# Design review of a minibinder against ArsR

A phenylalanine on one of the target's helices stood out at this site, where the binder's first helix, second helix and following loop all gathered around its ring. The target was the transcription regulator ArsR from Mycoplasmatota, possibly a single domain of it, and the binder was a three-helix miniprotein of 64 residues.

Target sequence: MISYKCETLCIHQDKVKEVQENLIQSNDIEKVSKLFKAISDPTRIKILYALQFNELCVCDISVILNMSQSSISHQLKTLKDVDLVRTRKNGKTRFYRLADEHIHKLFAQVIDHVNEDNHEKDI

Starting binder sequence: SSSRLSEEELIEELEAAAEAYAVYRFARRYGSYEEFRRLMRSFGLRSRLAWRYAEILWRLWRES

Structure prediction before any mutation:
């Protein structure tokens, strides 16, 4: 009947209450886990990196990454579903951008940091 | 050096930054750096790169 059971009932009520009050909501955990899955792919990271520089359409990204438009479109849908990129239409063309300025500024900091390390290693 | 950064090194840095960003995006609703750090630990983000980018994100958030 019960699959998991403490052999000895040992409830530290104060500790349990403290943990319960600090637990992450299960909905927030799912949202963060979805984001982790979306960024655990080198192709999607490269797409996000390219979008750091400018808004781009599928065709632009396809040329930049040397990949098919159908593959890029699929990857962009995954990123859009977790709100890492957003889109707008201009005429018949759909452009993609990073979802907010913080991820934009963060990726700029990554570039600066990595270039700084390589420069320092040049001694 | 004038040499380009290796693609693997850049991807590793971007992945660490993106991981910190994923946690940050939910943590910013609480307005607390302590909650952000707690969530980082809860998701097992222990690399020094991820924690470096978490600190940068918090500074960017305060400035906005």

Every structure and every effect on binding described here came from computation, not from experiment. The phenylalanine was target F36. Each variant was made by mutating the current lead, meaning the best binder so far, which at first was the starting design.

## The hydrophobic face and its polar borders

The first variant combined L to M at position 14 with R to E at position 25, both in helix 1. Binder L14 had nestled among target I45, Y49, F107 and V110, while binder R25 had rested on target L35 and D83 and hydrogen-bonded to the backbone of V82 and D83. With these mutations, the binder was predicted to hold the target less firmly. No reliable pose emerged. Glutamate cannot donate those hydrogen bonds and may have been repelled by target D83, though the methionine could also have contributed.

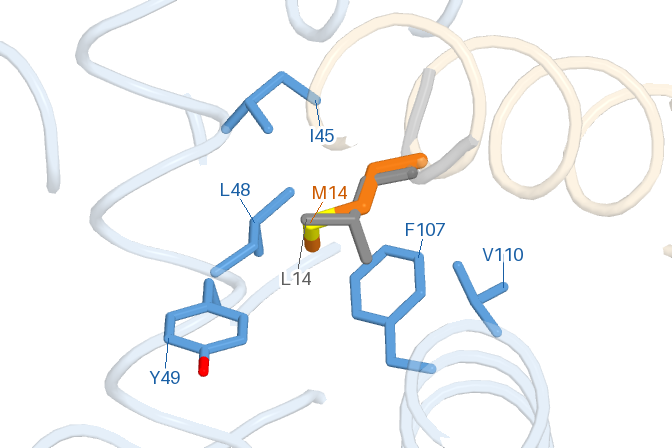
L to M at position 14 among target I45, Y49, F107 and V110, with the old side chain gray, the new one orange and target residues blue. Here and below, any dashes link polar atoms that lie close in one sampled model; a bond that most other predictions lack is treated as absent in the text.

Next came E to L at position 7 and R to W at position 52. Binder E7, in helix 1, had formed a salt bridge with target K46, and binder R52, in helix 3, had hydrogen-bonded to target H113. Given this pair, the binder was expected to bind worse, and it could not be placed with confidence. Either mutation may have cost a useful polar contact.

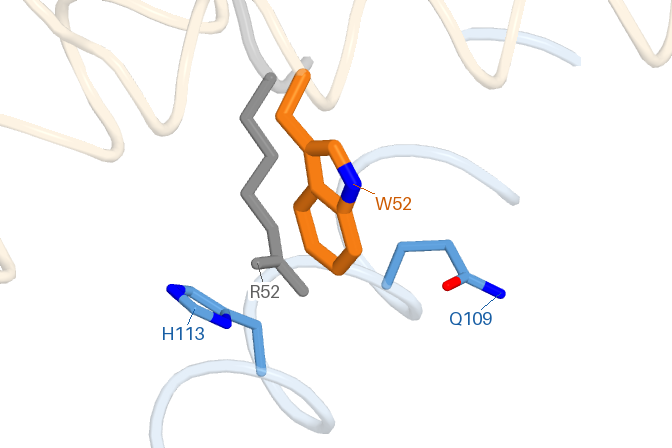
R to W at position 52 near target Q109 and H113, overlaid on the earlier pose.

Another variant paired L to F at position 5 with Y to L at position 30. Binder L5, in the opening loop, had leaned on target V114, and binder Y30, in helix 1, had hydrogen-bonded to target D28. The predicted effect on binding was roughly neutral, and the variant was not kept. Binder F5 only grazed target N118, binder L30 found no steady partner, and binder F43 lost target I29. The lost contacts apparently mattered little in this setting.

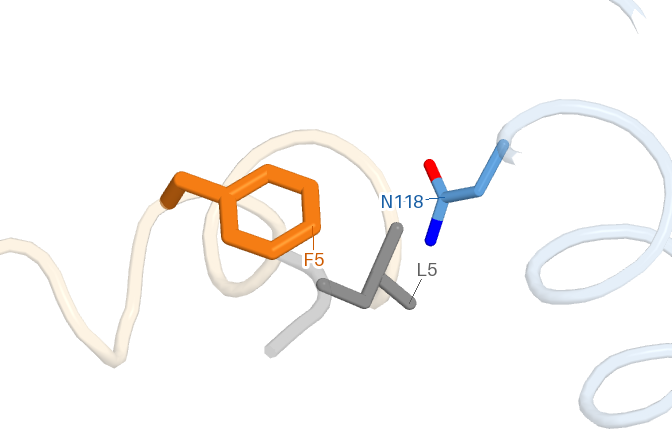
L to F at position 5 near target N118, with the old binder overlaid on the new pose.

E to F at position 13 was tried with L to H at position 14. Binder E13 had touched target V114, close to the like charge of D117, and binder L14 had filled the hydrophobic patch around target F107. This variant underperformed the current lead in predicted binding and had no dependable pose. Burying a polar histidine was a plausible cost, although it was not separated from the effect of the phenylalanine.

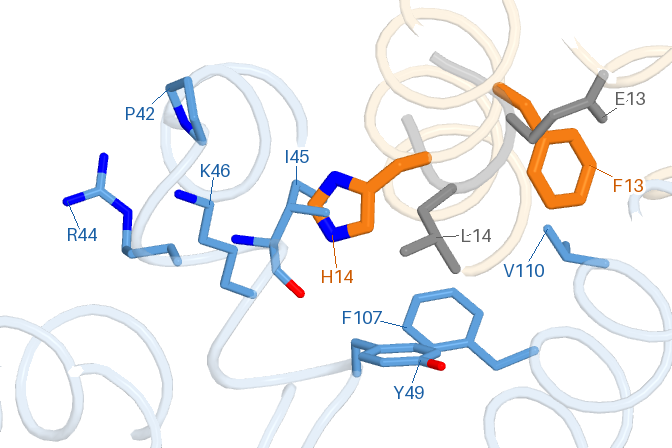
L to H at position 14 and E to F at position 13 near target I45, Y49, F107 and V110, overlaid on the earlier pose.

A to Q at position 18 replaced a small helix 1 side chain that had touched target I39. This mutant looked like a step backward in predicted binding. Its placement was uncertain, but the amide probably lacked hydrogen-bond partners in such nonpolar surroundings.

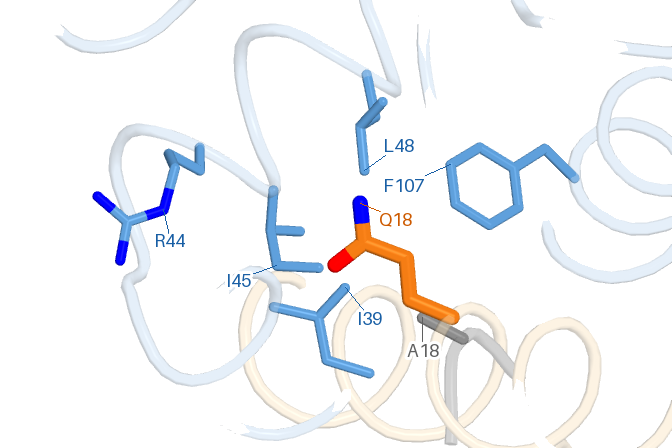
A to Q at position 18 near target I39, L48 and F107, overlaid on the earlier pose.

S to N at position 1 came with L to Q at position 14. Binder S1 had touched target D122, and binder L14 had lain against target I45, Y49, F107 and V110. With both mutations, the modelled binder held the target less firmly and took no clear pose. Every replacement of binder L14 had now accompanied a setback, suggesting that leucine suited this patch, though none had been tested alone.

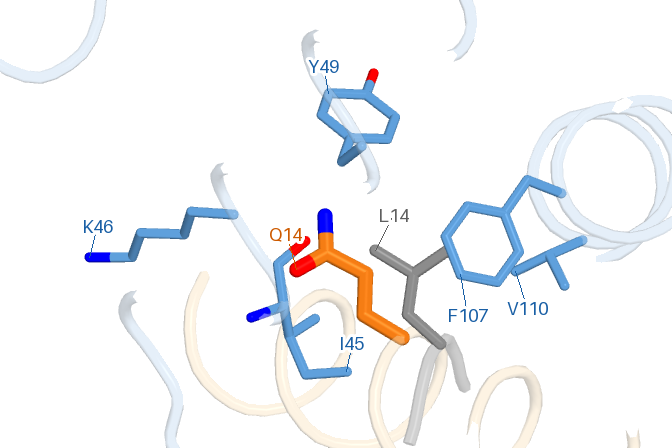
L to Q at position 14 near target I45, Y49, F107 and V110, overlaid on the earlier pose.

## The target's histidines and the rim

S to A at position 64 altered the binder's C-terminal residue, which had only brushed target H102. Given this mutation, the binder was expected to bind worse. No trustworthy pose was found, and so faint a contact did not explain the result.

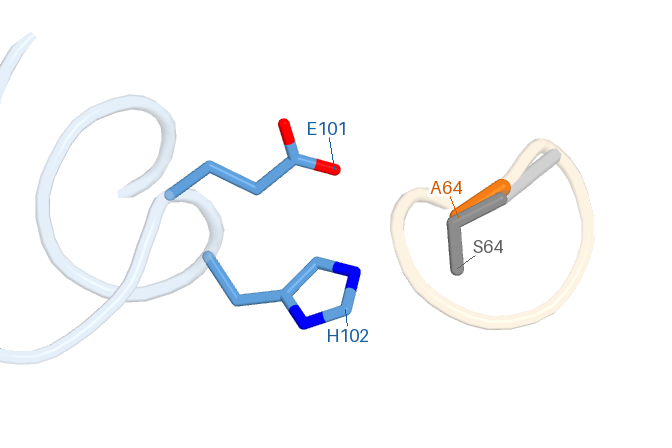
S to A at position 64 near target E101 and H102, overlaid on the earlier pose.

R to Q at position 25 was combined with L to K at position 60. Binder R25 had hydrogen-bonded to the backbone of target V82 and D83, and binder L60, in helix 3, had lain along target K105. The computed effect on binding was unfavorable, and the pose was unresolved. Glutamine may have been too short to reach that backbone, or the new lysine may have been repelled by the target's.

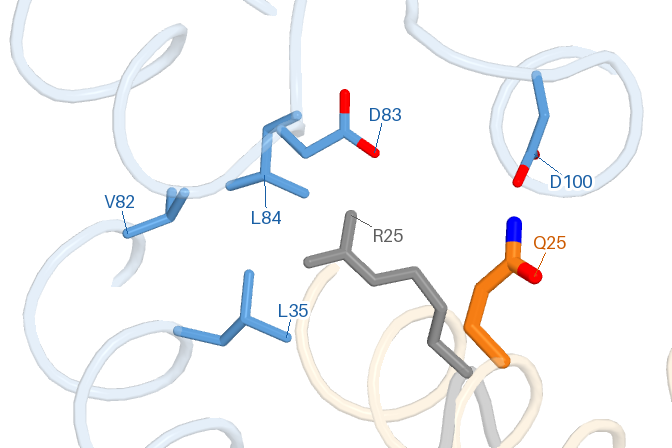
R to Q at position 25 near target L35, V82 and D83, overlaid on the earlier pose.

The next variant carried Y to F at position 24 and R to E at position 52. The old residues had hydrogen-bonded to target H102 and H113, respectively. It fell behind the current lead in predicted binding and gave no convincing complex. Both mutations removed a side-chain donor facing a histidine, which may have loosened this edge of the interface.

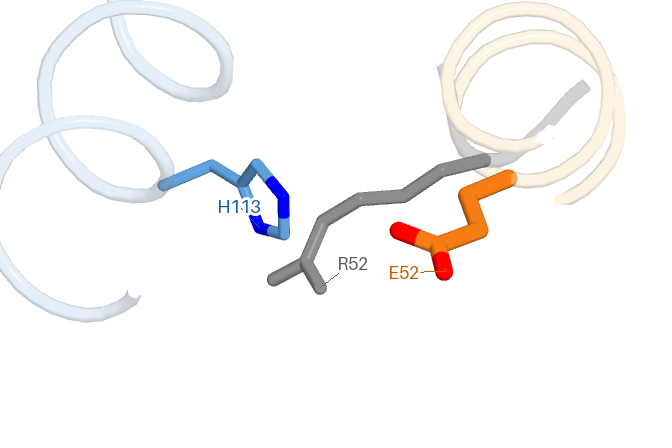
R to E at position 52 beside target H113.

R to Q at position 38 changed a helix 2 residue that had scarcely reached target N22. In the prediction, this mutant looked like a setback. It had no settled pose, and the slight original contact offered little explanation.

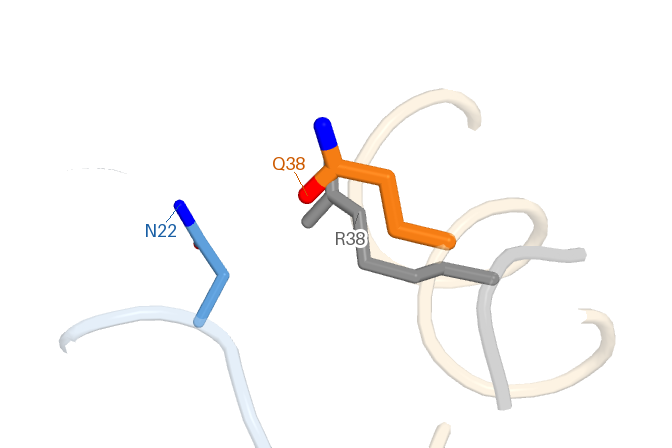
R to Q at position 38 beside target N22.

## The surface around target F36

V to F at position 23 was paired with R to M at position 52. Binder V23 had sat against target F36, and binder R52 against target H113. With this pair, the binder was predicted to grip the target less firmly, and its position became uncertain. The new ring may have crowded target F36, while methionine could not replace the arginine's hydrogen bond.

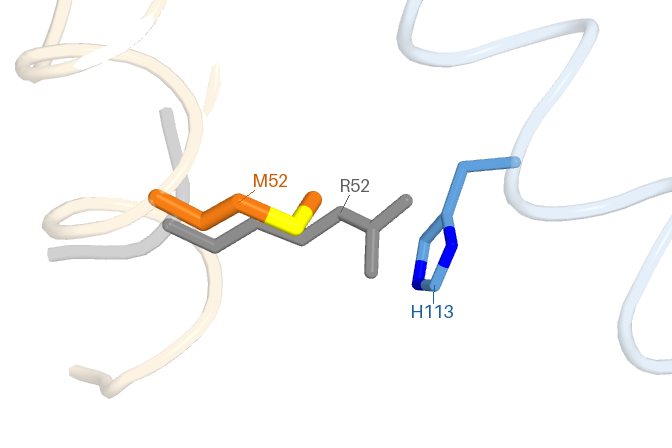
R to M at position 52 beside target H113, overlaid on the earlier pose.

E to M at position 19 came with R to Y at position 25. Binder E19, midway along helix 1, had lain across target F36 and I39, and binder R25 had engaged target L35, V82 and D83. Given these mutations, the binder was expected to bind worse. No reliable geometry resulted. As in the other variants at position 25, losing the arginine's bonds to the backbone was a possible but unisolated cause.

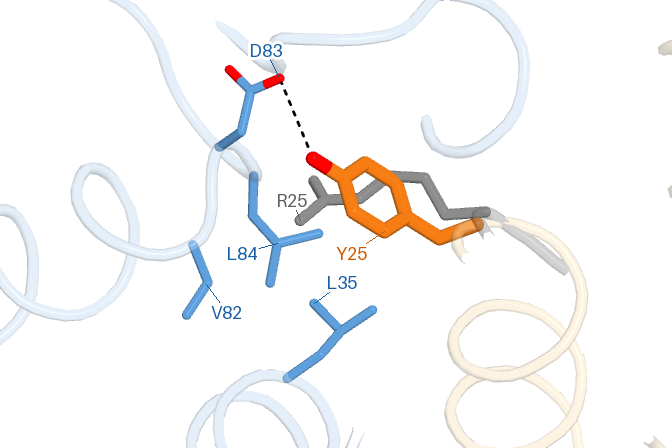
R to Y at position 25 near target L35, V82, D83 and L84.

E to I at position 19 was tried with F to Y at position 26. The glutamate had contacted target F36 and I39, and the phenylalanine, further along helix 1, target V32. The predicted effect on binding was unfavorable, with no well-defined pose. A branched isoleucine may have fitted the helix poorly, or the added hydroxyl may have lacked room.

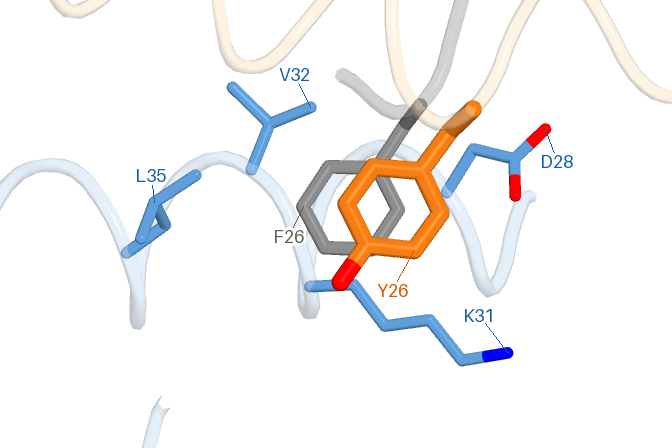
F to Y at position 26 near target D28, K31, V32 and L35.

E to R at position 19 was made alone, reversing the charge of the side chain lying over target F36 and I39. This variant far outperformed the current lead in predicted binding and took its place. Binder R19 kept both contacts and added a hydrogen bond to target S40. Its long aliphatic stem probably covered the hydrophobic pair while its charged tip reached the serine, and removing a carboxylate from that surface may also have helped.

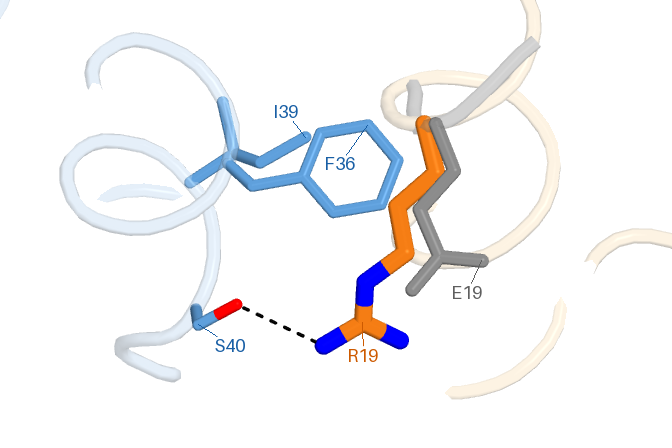
E to R at position 19 beside target F36, I39 and S40.

## The target's C-terminal end

On the lead carrying R19, S to T at position 2 was combined with R to D at position 4. In the binder's opening loop, S2 had just grazed target N118, and binder R4 had had no steady partner. Frankly, this mutant looked like a large step backward in predicted binding. No credible pose remained. The contacts did not explain so large a loss, though added negative charge near the target's acidic tail might have played a part.

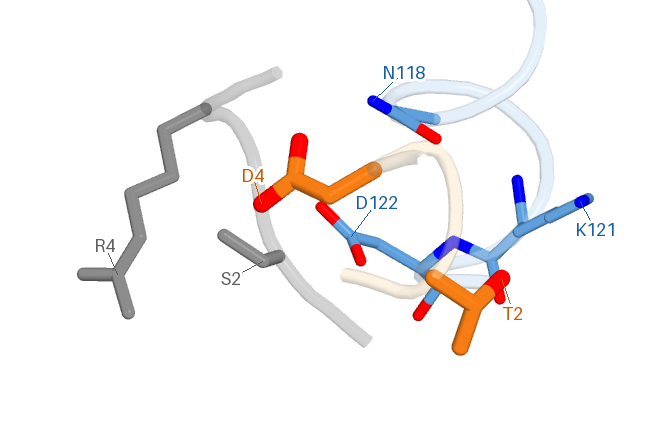
S to T at position 2 and R to D at position 4 near target N118, K121 and D122, overlaid on the earlier pose.

E to R at position 13 came with R to K at position 29. Binder E13 had touched target V114, and binder R29 had formed a salt bridge with target D28 while lying near the like charge of K31. With these mutations, the binder was predicted to hold the target more firmly, and both were carried forward. Binder R13 traded its contact for a salt bridge with target D117, and binder K29 kept the bridge to target D28 without the close approach to K31. Elsewhere, binder A17 gained target F107, and binder R52 lost its hydrogen bond to target H113. Better charge matching at either position could have accounted for the gain.

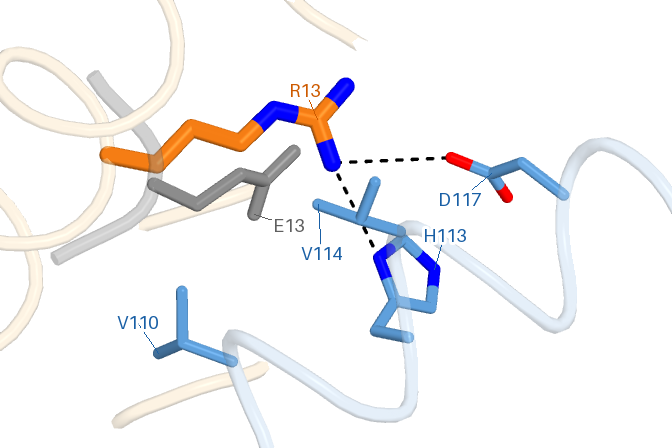
E to R at position 13 near target V110, H113, V114 and D117.

## The groove beneath binder helix 1

A to L at position 18 was paired with F to V at position 26. In the current lead, binder A18 had touched target I39 and F107, and binder F26 had touched target D28 and V32. Given this pair, the binder was expected to bind better, and it became the current lead. Binder L18 extended its reach to target L48, and binder V26 added target K31. Binder Y30 gained hydrogen bonds to target Q25 and D28, and binder S42 met target I24, while binder A17, V23 and Y24 lost packing against target F107, F36 and H102, respectively. Leucine plausibly filled a nonpolar space that had not suited glutamine, and the smaller valine may have let the helix settle, but neither was tested alone.

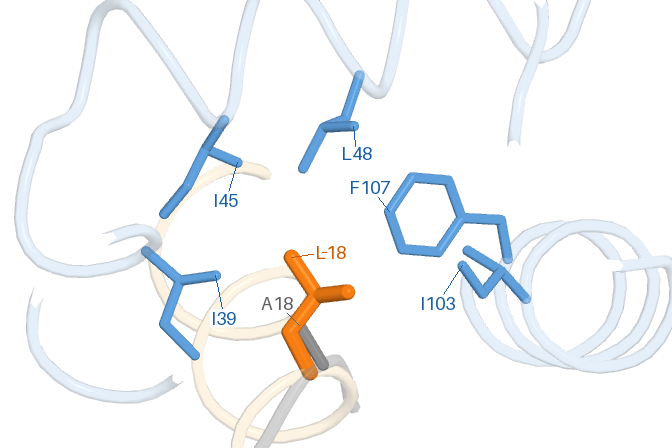
A to L at position 18 among target I39, I45, L48, I103 and F107.

V to L at position 23 enlarged a side chain that by then only skimmed target V32 and F36. The computed effect on binding was unfavorable, and the mutation was dropped. Binder L23 pressed against both residues, but binder V26 lost target K31, binder Y30 its hydrogen bond to target Q25, and binder S42 its contact with target I24. Extra bulk may have wedged the neighboring surfaces apart, which would also fit the earlier phenylalanine variant at this position.

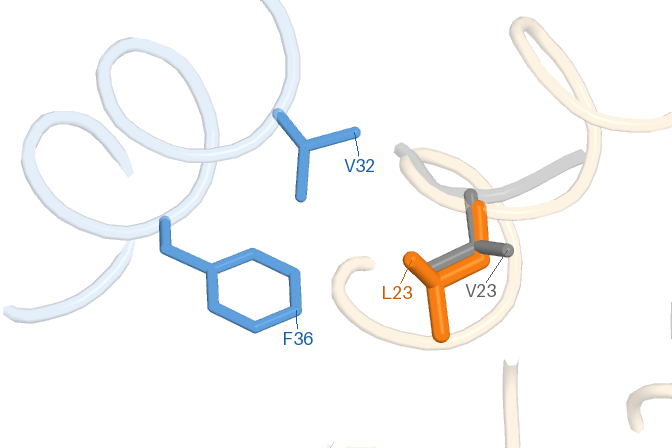
V to L at position 23 beside target V32 and F36.

I to V at position 11 was combined with R to Y at position 19. Binder I11 had rested on target I45 and K46, and binder R19 had covered target F36 and I39 while bonding to S40. This variant underperformed the current lead in predicted binding and was not kept. Binder Y19 retained the arginine's contacts, including the hydrogen bond, and binder V11 added target P42. Binder E7, L18 and V23 also gained packing on target K46, I45 and F36, respectively. The contacts therefore did not explain the loss, which may have reflected the missing positive charge or the smaller side chain at position 11.

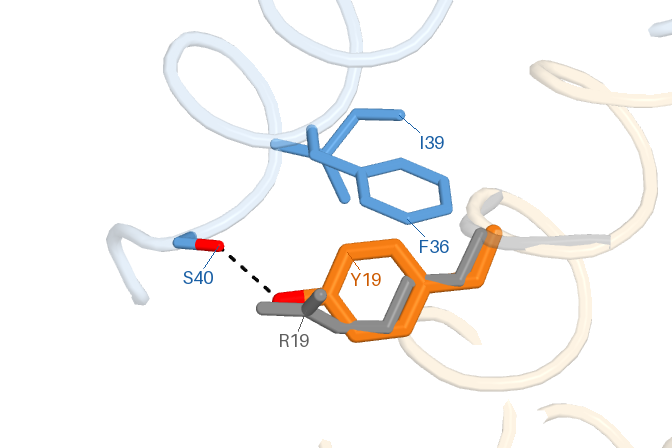
R to Y at position 19 beside target F36, I39 and S40.

## The whole interface

The best design carried E to R at positions 13 and 19, A to L at position 18, F to V at position 26 and R to K at position 29. It was predicted to bind far better than the starting design, and its interface was modelled with confidence.

Final binder sequence: SSSRLSEEELIERLEAALRAYAVYRVARKYGSYEEFRRLMRSFGLRSRLAWRYAEILWRLWRES

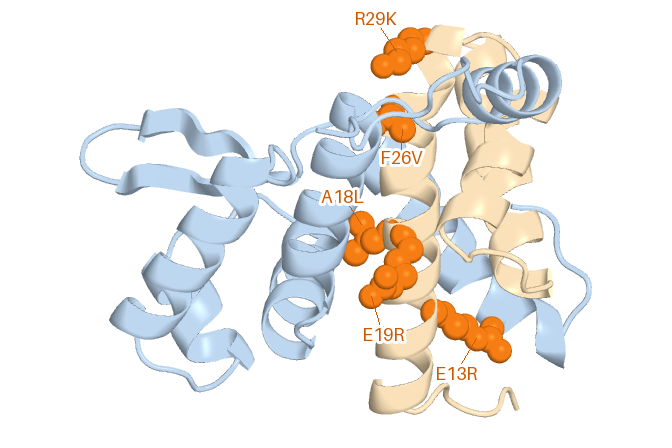
The whole final complex, with the target pale blue, the binder pale orange and side chains that differ from the start as orange spheres.

The predictions favored an aliphatic core on helix 1, with binder L14 and L18 covering target I39, I45, L48, Y49, F107 and V110 between them. Binder A22 and F43 lay against target F36, and binder Y53, I56 and L57 against target L106, although these positions were never varied. The clearest single preference was for arginine at position 19, spanning target F36 and I39 to reach S40.

Around that core, the favored design matched the target's charges, with binder R13 facing target D117, binder K29 facing target D28 and binder E7 facing target K46. It also kept arginines at position 25, for target V82 and D83, and position 52, for target H113 and E116. The evidence for all of these came from paired mutations.

The predictions favored compact valines at positions 23 and 26. They went against variants with more bulk at position 23, polar side chains at positions 14 or 18, or any tested replacement of binder R25 or R52. Even lightly engaged positions were not safe to change, since mutations at 38, at 64, and at 2 and 4 together all weakened predicted binding.